# Designing a minibinder for a thioredoxin domain

The target is a thioredoxin domain-containing protein from Rhodosorus marinus: MYSFVNGVGFESRRGGVAKRERRARFTVVEAVRSLKDADFEESVLKAEKPVLVDFYATWCGPCKLLSPLVDWAGREYKDSLEVYKVNIDEETEYVKMFNISALPHLVLFHNGKDKMHVTGLLKKGELAKQLEEHLQN

The starting binder has 64 residues in four helices: QLSEEEREELFFYLLDLFIDAYAETGSAKAVKEAYDSLSEEEQEEFEYMYEEMGMMDEFLDFLQ

This is the structural model for those sequences.
């Protein structure tokens, strides 16, 4: 019995049919790649595309709520954005350089500069809006 | 049965609710209460998506 499915109303939101076919199944979500300090300059600071970096730690509870959203952003904007994650217990150089002092913490880099910082949780629409403002360029 | 797009839509709808619960309280307990208030089917669909992402253990630890 799927009464909750009927109450959710998702069928009325199927207007994006063509986009759904691009995402045929959620069985394999490419994990956001882990980034080491040694690779940060080439992968982030010298990247041609904007780069979103998720600074996290395994002891950070709310980081676990944010992770699916970051994975989503990497898939949704894959042609215009690169996405990485940095474990702040294992990689400390750039955490110090960019003064990452609270988690979760997202930074958008472009042309070697930190264009956007977000500390704490945000919802999907909020992240999409902020990213799209910077990805227009 | 939900399509995969409907599952994704449900997942992020519920995730937004949990983010709101955390933002209002600063508390993982509020998220656990919101999760526990879901129907069994909603919980199963939410967990399915976390499992497909390889993050299920992390989510369960958060709810402890």
């Amino acid at each position: 019995m799927y009464s909750f499915v009927n109450g959710v109303g998702f069928e009325s939101r199927r207007g994006g049919v063509a986009k759904r076919e691009r995402r045929a199944r959620f069985t394999v979500v490419e994990a956001v790649r882990s980034l080491k300090d040694a690779d940060f300059e080439e992968s982030v600071l010298k990247a041609e595309k904007p780069v979103l970096v998720d600074f996290y730690a395994t002891w950070c509870g709310p980081c676990k709520l944010l992770s699916p959203l970051v994975d989503w952003a990497g898939r949704e904007y894959k042609d215009s954005l690169e996405v990485y994650k940095v474990n702040i217990d294992e990689e400390t150089e750039y955490v110090k350089m960019f003064n990452i002092s609270a988690l979760p913490h997202l930074v958008l880099f472009h042309n070697g500069k930190d264009k956007m910082h977000v500390t704490g949780l945000l919802k999907k629409g909020e992240l999409a809006k902020q990213l799209e403002e910077h990805l227009q360029n | 049965q939900l399509s995969e797009e409907e599952r994704e839509e449900l997942f992020f709808y519920l995730l937004d609710l949990f983010i709101d619960a955390y933002a209002e309280t600063g508390s993982a307990k509020a998220v656990k209460e919101a999760y526990d208030s879901l129907s069994e089917e909603e919980q199963e669909e939410f967990e399915y998506m976390y499992e497909e992402m390889g993050m299920m253990d992390e989510f369960l630890d958060f709810l402890q």

The site centers on a helical stretch of the target, where Pro62, Leu65, Pro68, Leu69 and Trp72 form a nonpolar surface beside the loop residue Leu121. The target's Lys64, Arg75, Lys123 and Lys124 add positive charge. Binder helix 1 makes most of the contacts, with support from helices 3 and 4.

All structures and binding effects here are computed rather than measured, and they may be mistaken. Each variant is built from the best design so far, the incumbent, and compared with it.

## Variant 1: D16E and M55I

Binder Asp16, in helix 1, touches target Lys123 and hydrogen-bonds to the backbone of Lys124. Met55, in helix 4, rests against target Ser67 and Pro68. The predicted annotation for this pair is affinity-neutral, so the starting design stays.

Glu16 keeps both interactions, as suits a slightly longer acid. Ile55 only grazes target Ser67, suggesting that the methionine's fuller contact is dispensable.

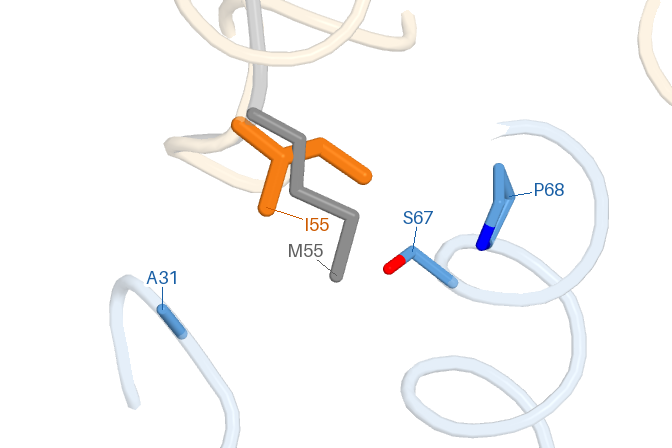
M55I near target Ala31, Ser67 and Pro68, with the old binder overlaid on the new pose, the old side chain gray, the new one orange and target residues blue. Each close-up shows one of several predicted models, with close polar atoms joined by dashes; a bond that most other predictions lack is treated as absent in the text.

## Variant 2: Q1N and E58D

The binder's terminal Gln1 has no lasting contact, while Glu58 in helix 4 lies against target Lys64. Compared with the incumbent, these replacements are predicted to preserve affinity, and they are not kept.

Asp58 still reaches target Lys64. Both side chains shorten without changing chemical character, which may explain the tolerance.

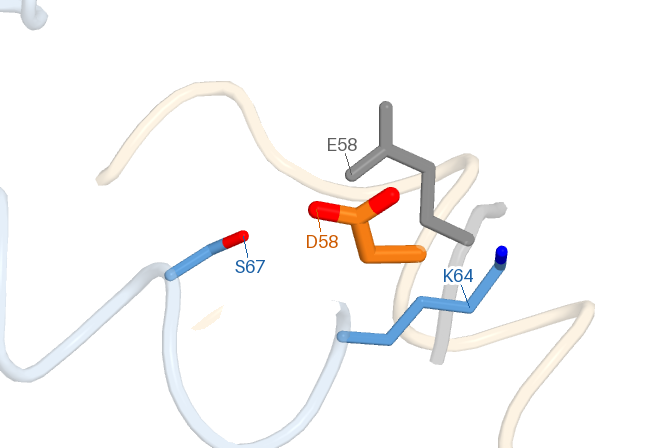
E58D beside target Lys64 and Ser67, with the old binder overlaid on the new pose.

## Variant 3: E4H, E5P and D20W

In binder helix 1, Glu4 forms a salt bridge with target Arg25, Asp20 forms one with target Lys123, and Glu5 has no steady partner. For predicted binding, the combination is strongly detrimental, and it is discarded.

Both bridges disappear, although Trp20 still touches the lysine. Proline, lacking a backbone amide hydrogen, may also disturb the helix. The three effects cannot be separated.

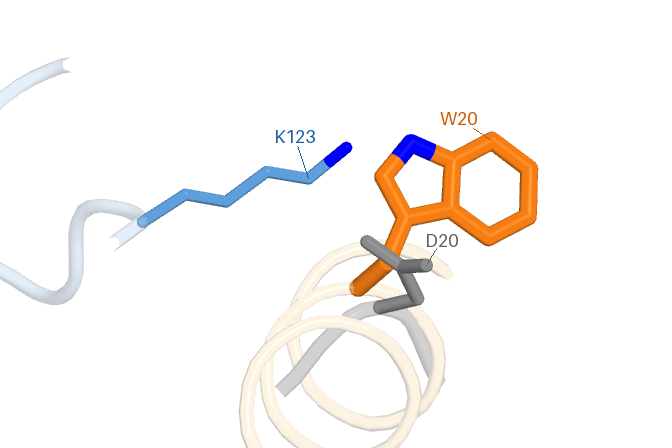
D20W beside target Lys123.

## Variant 4: E9I and I19F

Along helix 1, Glu9 makes no regular contact, whereas Ile19 sits against target Leu121, Leu122 and Lys123. The pair likely disfavors complex formation, and the incumbent stands.

Phe19 keeps those neighbors and adds target Leu65 and Leu66. However, the binder shifts, and its Tyr50 loses a hydrogen bond to the backbone of target Lys64. The larger ring may gain local contact at the expense of the overall fit.

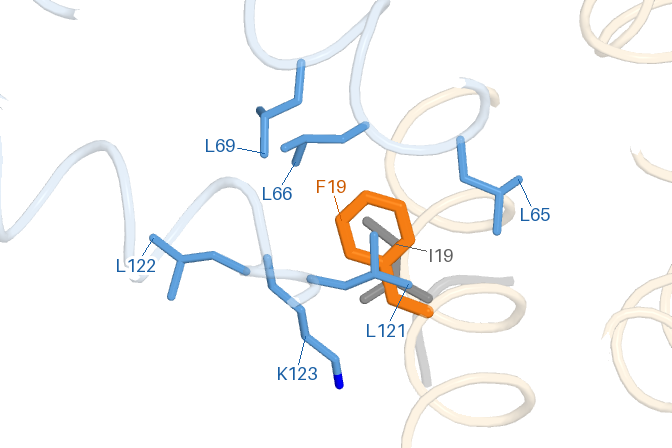
I19F among target Leu65, Leu66, Leu69, Leu121, Leu122 and Lys123.

## Variant 5: A23M, E40D and E58D

Neither Ala23 in helix 1 nor Glu40 in helix 3 engages the target steadily, and Glu58 touches target Lys64. The computed annotation is affinity-enhancing, making this variant the incumbent.

Met23 now reaches target Leu121, Asp40 stays off the interface, and Asp58 retains the lysine contact. Binder Glu4 also meets target Phe26. Extra nonpolar coverage by Met23 is a plausible cause, though that replacement is not tested alone.

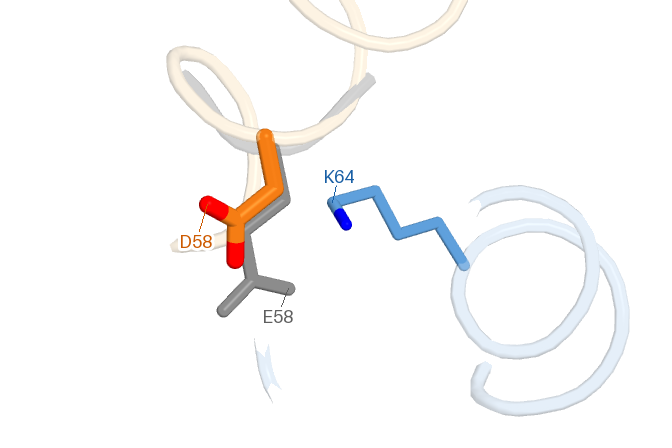
E58D beside target Lys64, with the old binder overlaid on the new pose.

## Variant 6: I19S and D20F

Binder Ile19 now nestles among target Leu65, Leu69, Leu121, Leu122 and Lys123, and Asp20 pairs with that lysine. Relative to the incumbent, the replacements are predicted to reduce affinity and are dropped.

Ser19 retains only target Leu121, while Phe20 touches target Lys123 without a salt bridge. A small polar residue probably covers the leucine cluster poorly, and the ring next to it may add to the cost.

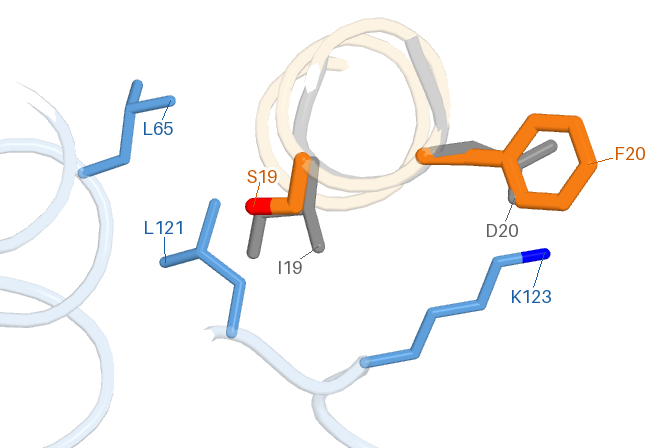
I19S and D20F near target Leu65, Leu121 and Lys123, with the old binder overlaid on the new pose.

## Variant 7: L14M and D20S

Leu14 in helix 1 has no stable target contact, and Asp20 bridges to target Lys123. For modelled binding, this pair is neutral, leaving the incumbent in place.

Met14 gains no partner, and Ser20 only brushes the lysine. The bridge therefore seems dispensable, so the setbacks in variants 3 and 6 more likely reflect aromatic bulk or the accompanying replacements.

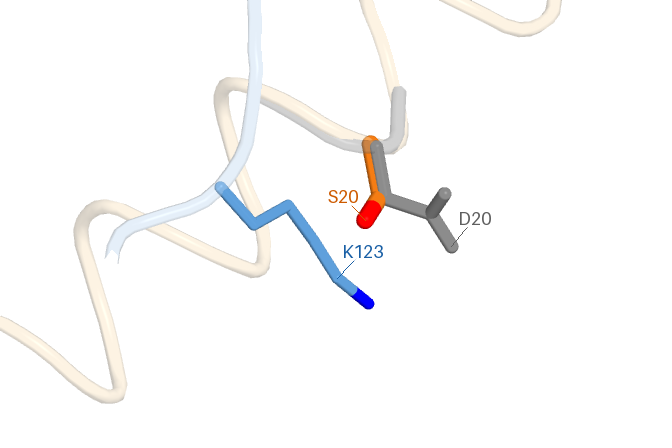
D20S beside target Lys123, with the old binder overlaid on the new pose.

## Variant 8: E8D, D36N and F62K

Glu8 in helix 1 forms a salt bridge with target Arg75, and Asp36 in helix 2 is off the interface. Phe62 in helix 4 covers target Gly61, Pro62 and Leu65. The trio likely leaves complex formation about unchanged and is not adopted.

Asp8 loses the bridge, Lys62 only skims target Thr58 and Gly61, and binder Asp16 loses its hydrogen bond. New contacts may compensate: binder Val31 and Phe59 meet target Leu65, and the backbone of binder Asp58 hydrogen-bonds to target Lys64.

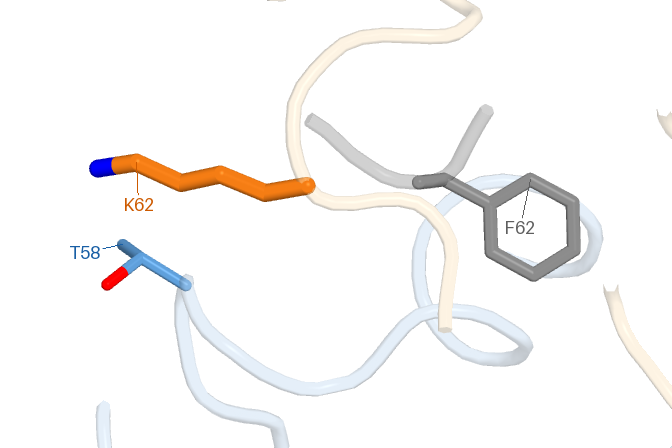
F62K near target Thr58, with the old binder overlaid on the new pose.

## Variant 9: D16L and S37Y

Binder Asp16 contacts target Lys123 and the Lys124 backbone, while Ser37 in helix 2 has no steady partner. The predicted annotation is affinity-reducing, so neither replacement is kept.

Leu16 still touches target Lys123, but its side chain cannot hydrogen-bond, and binder Ile19 and Asp20 lose some packing. Tyr37 stays clear of the target. Removing an acid beside two lysines may be the cost.

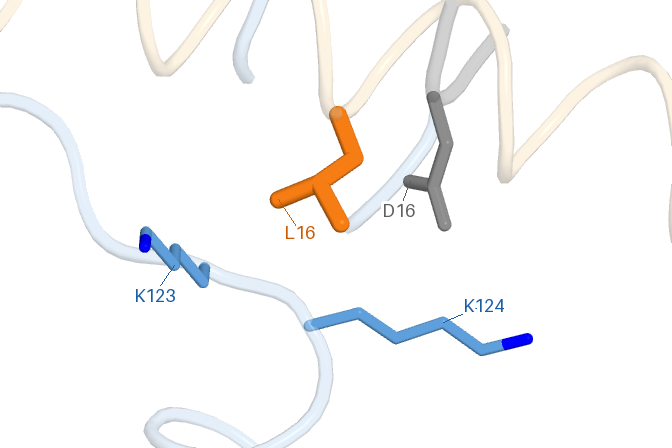
D16L beside target Lys123 and Lys124.

## Variant 10: D36E and D40E

Binder Asp36 and Asp40, in helices 2 and 3, lie outside the interface. Lengthening them is expected to preserve the incumbent's affinity, and the incumbent remains.

Neither glutamate engages the target, and the charge is unchanged, consistent with so little effect.

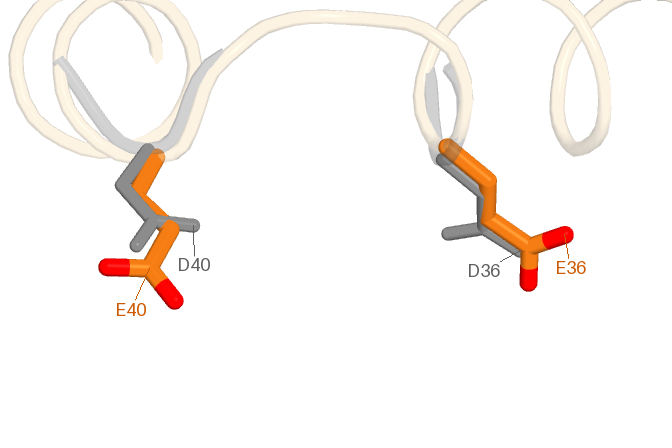
D36E and D40E, with the old binder overlaid on the new pose and no target residue near enough to draw.

## Variant 11: E52K and M56L

Glu52 in helix 3 lightly touches target Phe26 and Thr27, and Met56 in helix 4 has no lasting contact. For predicted binding, the pair is beneficial, and both replacements enter the incumbent.

Lys52 grazes target Thr27, Val28 and Val29, while Leu56 lies against target Arg23. In the shifted pose, binder Glu41 meets target Phe4 and binder Glu4 leaves target Phe26. These peripheral changes offer no clear explanation for the gain.

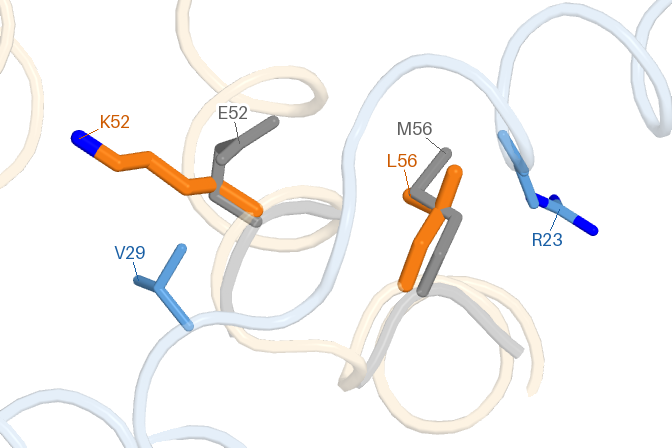
E52K and M56L near target Arg23 and Val29, with the old binder overlaid on the new pose.

## Variant 12: Q1H and V31Y

Binder Gln1 brushes target Val5, and Val31 in helix 2 just reaches target Leu65. These replacements likely disfavor complex formation strongly and are rejected.

His1 has no steady contact. Tyr31 presses against target Leu65, while binder Glu41 and Tyr48 lose target Phe4 and Phe26, respectively. Tyrosine may crowd a space suited to valine, although the contacts hardly account for so large a drop.

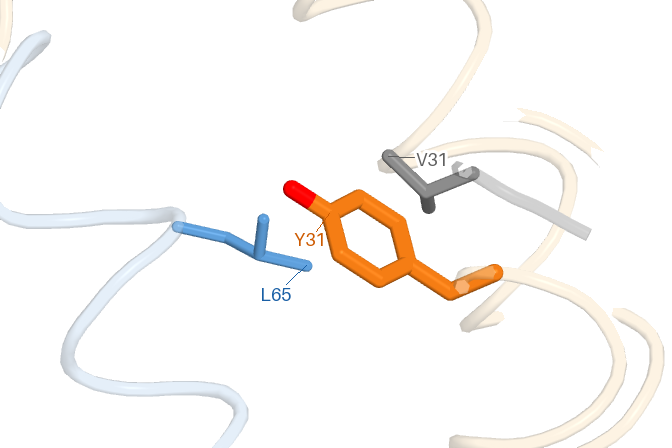
V31Y beside target Leu65.

## Variant 13: Y22R and K52V

Tyr22 in helix 1 spans target Pro62, Leu65 and Leu121, whereas binder Lys52 only skims target Thr27 through Val29. The computed annotation is strongly affinity-reducing, and the incumbent stays.

No reliable binding arrangement emerges, so new contacts cannot be assigned. Exchanging an aromatic ring for a positive charge over a nonpolar patch is the likelier cause, but K52V may contribute.

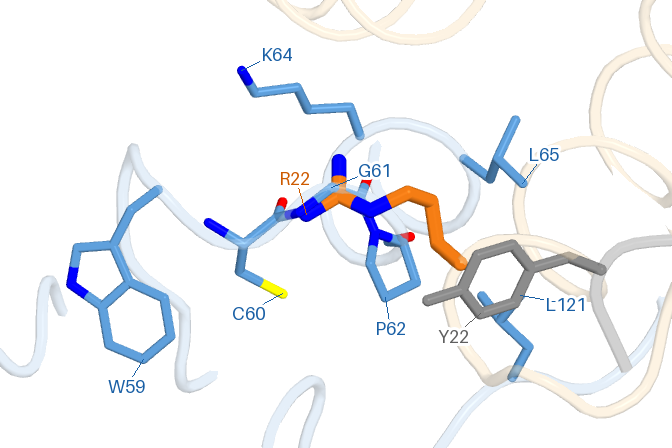
Y22R overlaid on the earlier design's pose, near target residues including Trp59, Pro62, Leu65 and Leu121.

## Variant 14: F46V and E51D

In binder helix 3, Phe46 has no regular target contact and Glu51 touches target Arg23. Compared with the incumbent, the pair is predicted to enhance affinity, and it is carried forward.

Neither new residue holds a target contact. Instead the pose adjusts, bringing binder Phe18 and Val31 against target Leu65 and binder Ile19 against target Lys123. The benefit appears indirect, perhaps arising from how the helices settle together.

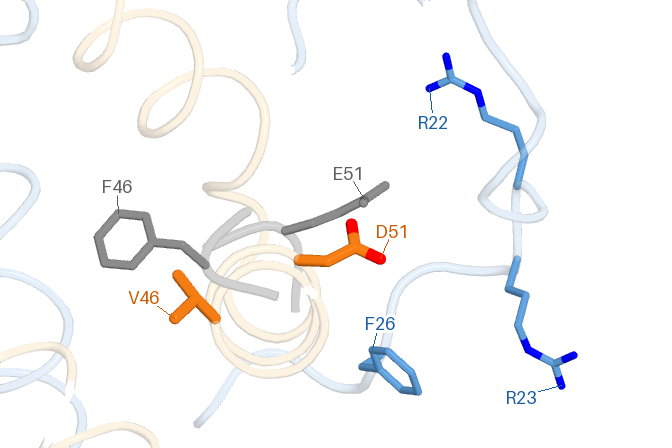
F46V and E51D with target Arg22, Arg23 and Phe26.

## Variant 15: D16Y, E44F and L56I

Binder Asp16 still engages target Lys123 and the Lys124 backbone. Glu44 in helix 3 has no steady contact, and in this incumbent neither does Leu56. For modelled binding, the combination is detrimental and is set aside.

Tyr16 keeps both interactions, and Phe44 and Ile56 gain none. However, binder Leu15 loses target Leu69, while Ile19 and Asp20 lose packing against target Lys123. Together with variants 1 and 9, this suggests that charge and fit at position 16 matter more than the hydrogen bond alone.

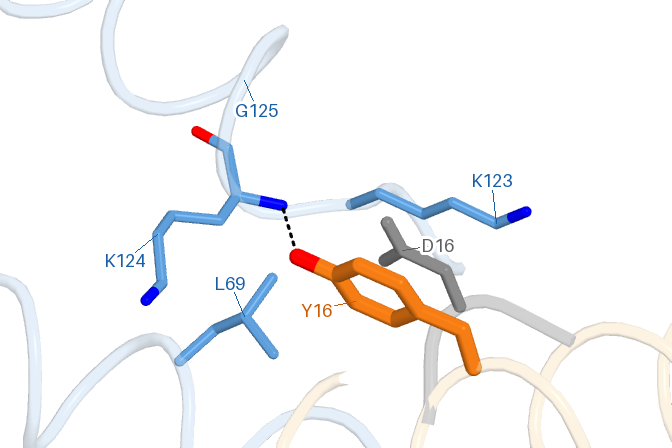
D16Y near target Leu69, Lys123, Lys124 and Gly125.

## Variant 16: M23L and L56K

Binder Met23 rests on target Leu121, and Leu56 is off the interface. The pair likely leaves complex formation essentially unaffected and is not retained.

Leu23 maintains the contact, and Lys56 makes none. Either nonpolar side chain seems able to cover the target leucine.

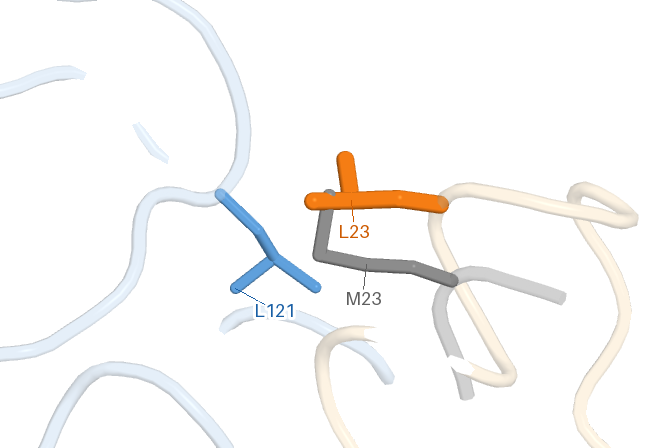
M23L beside target Leu121.

## The resulting design

The best design overall is variant 14: QLSEEEREELFFYLLDLFIDAYMETGSAKAVKEAYDSLSDEEQEEVEYMYDKMGMLDDFLDFLQ

It carries A23M, E40D, F46V, E51D, E52K, M56L and E58D. It is predicted to bind far better than the start, with a confidently modelled interface.

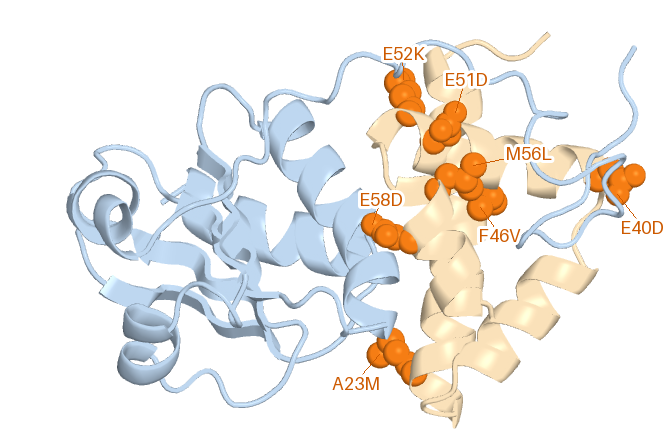
The final complex, with the target pale blue, the binder pale orange and side chains that differ from the start as orange spheres.

## What this target wants

The predictions favor a nonpolar face on binder helix 1. Phe11, Phe12 and Leu15 cover the area around target Pro68, while Phe18, Ile19, Tyr22 and Met23 together cover target Leu65 and Leu121. Binder Val31, Tyr50, Met53, Met55, Asp58 and Phe62 complete the footprint, with Tyr50 hydrogen-bonding to the target backbone.

Because the replacements come in groups, individual preferences are inferences. They point to an acid at binder position 16, a medium aliphatic residue at 19, an aromatic ring at 22, methionine or leucine at 23, and a compact side chain at 31. The salt bridges from Glu8 and Asp20 appear negotiable, as do Met55 and Phe62.

The predictions discourage leucine or tyrosine at 16, serine or phenylalanine at 19, aromatic bulk at 20 or 31, arginine at 22, and possibly proline early in helix 1. They favor seating the whole nonpolar face well over maximizing the contacts of any one side chain.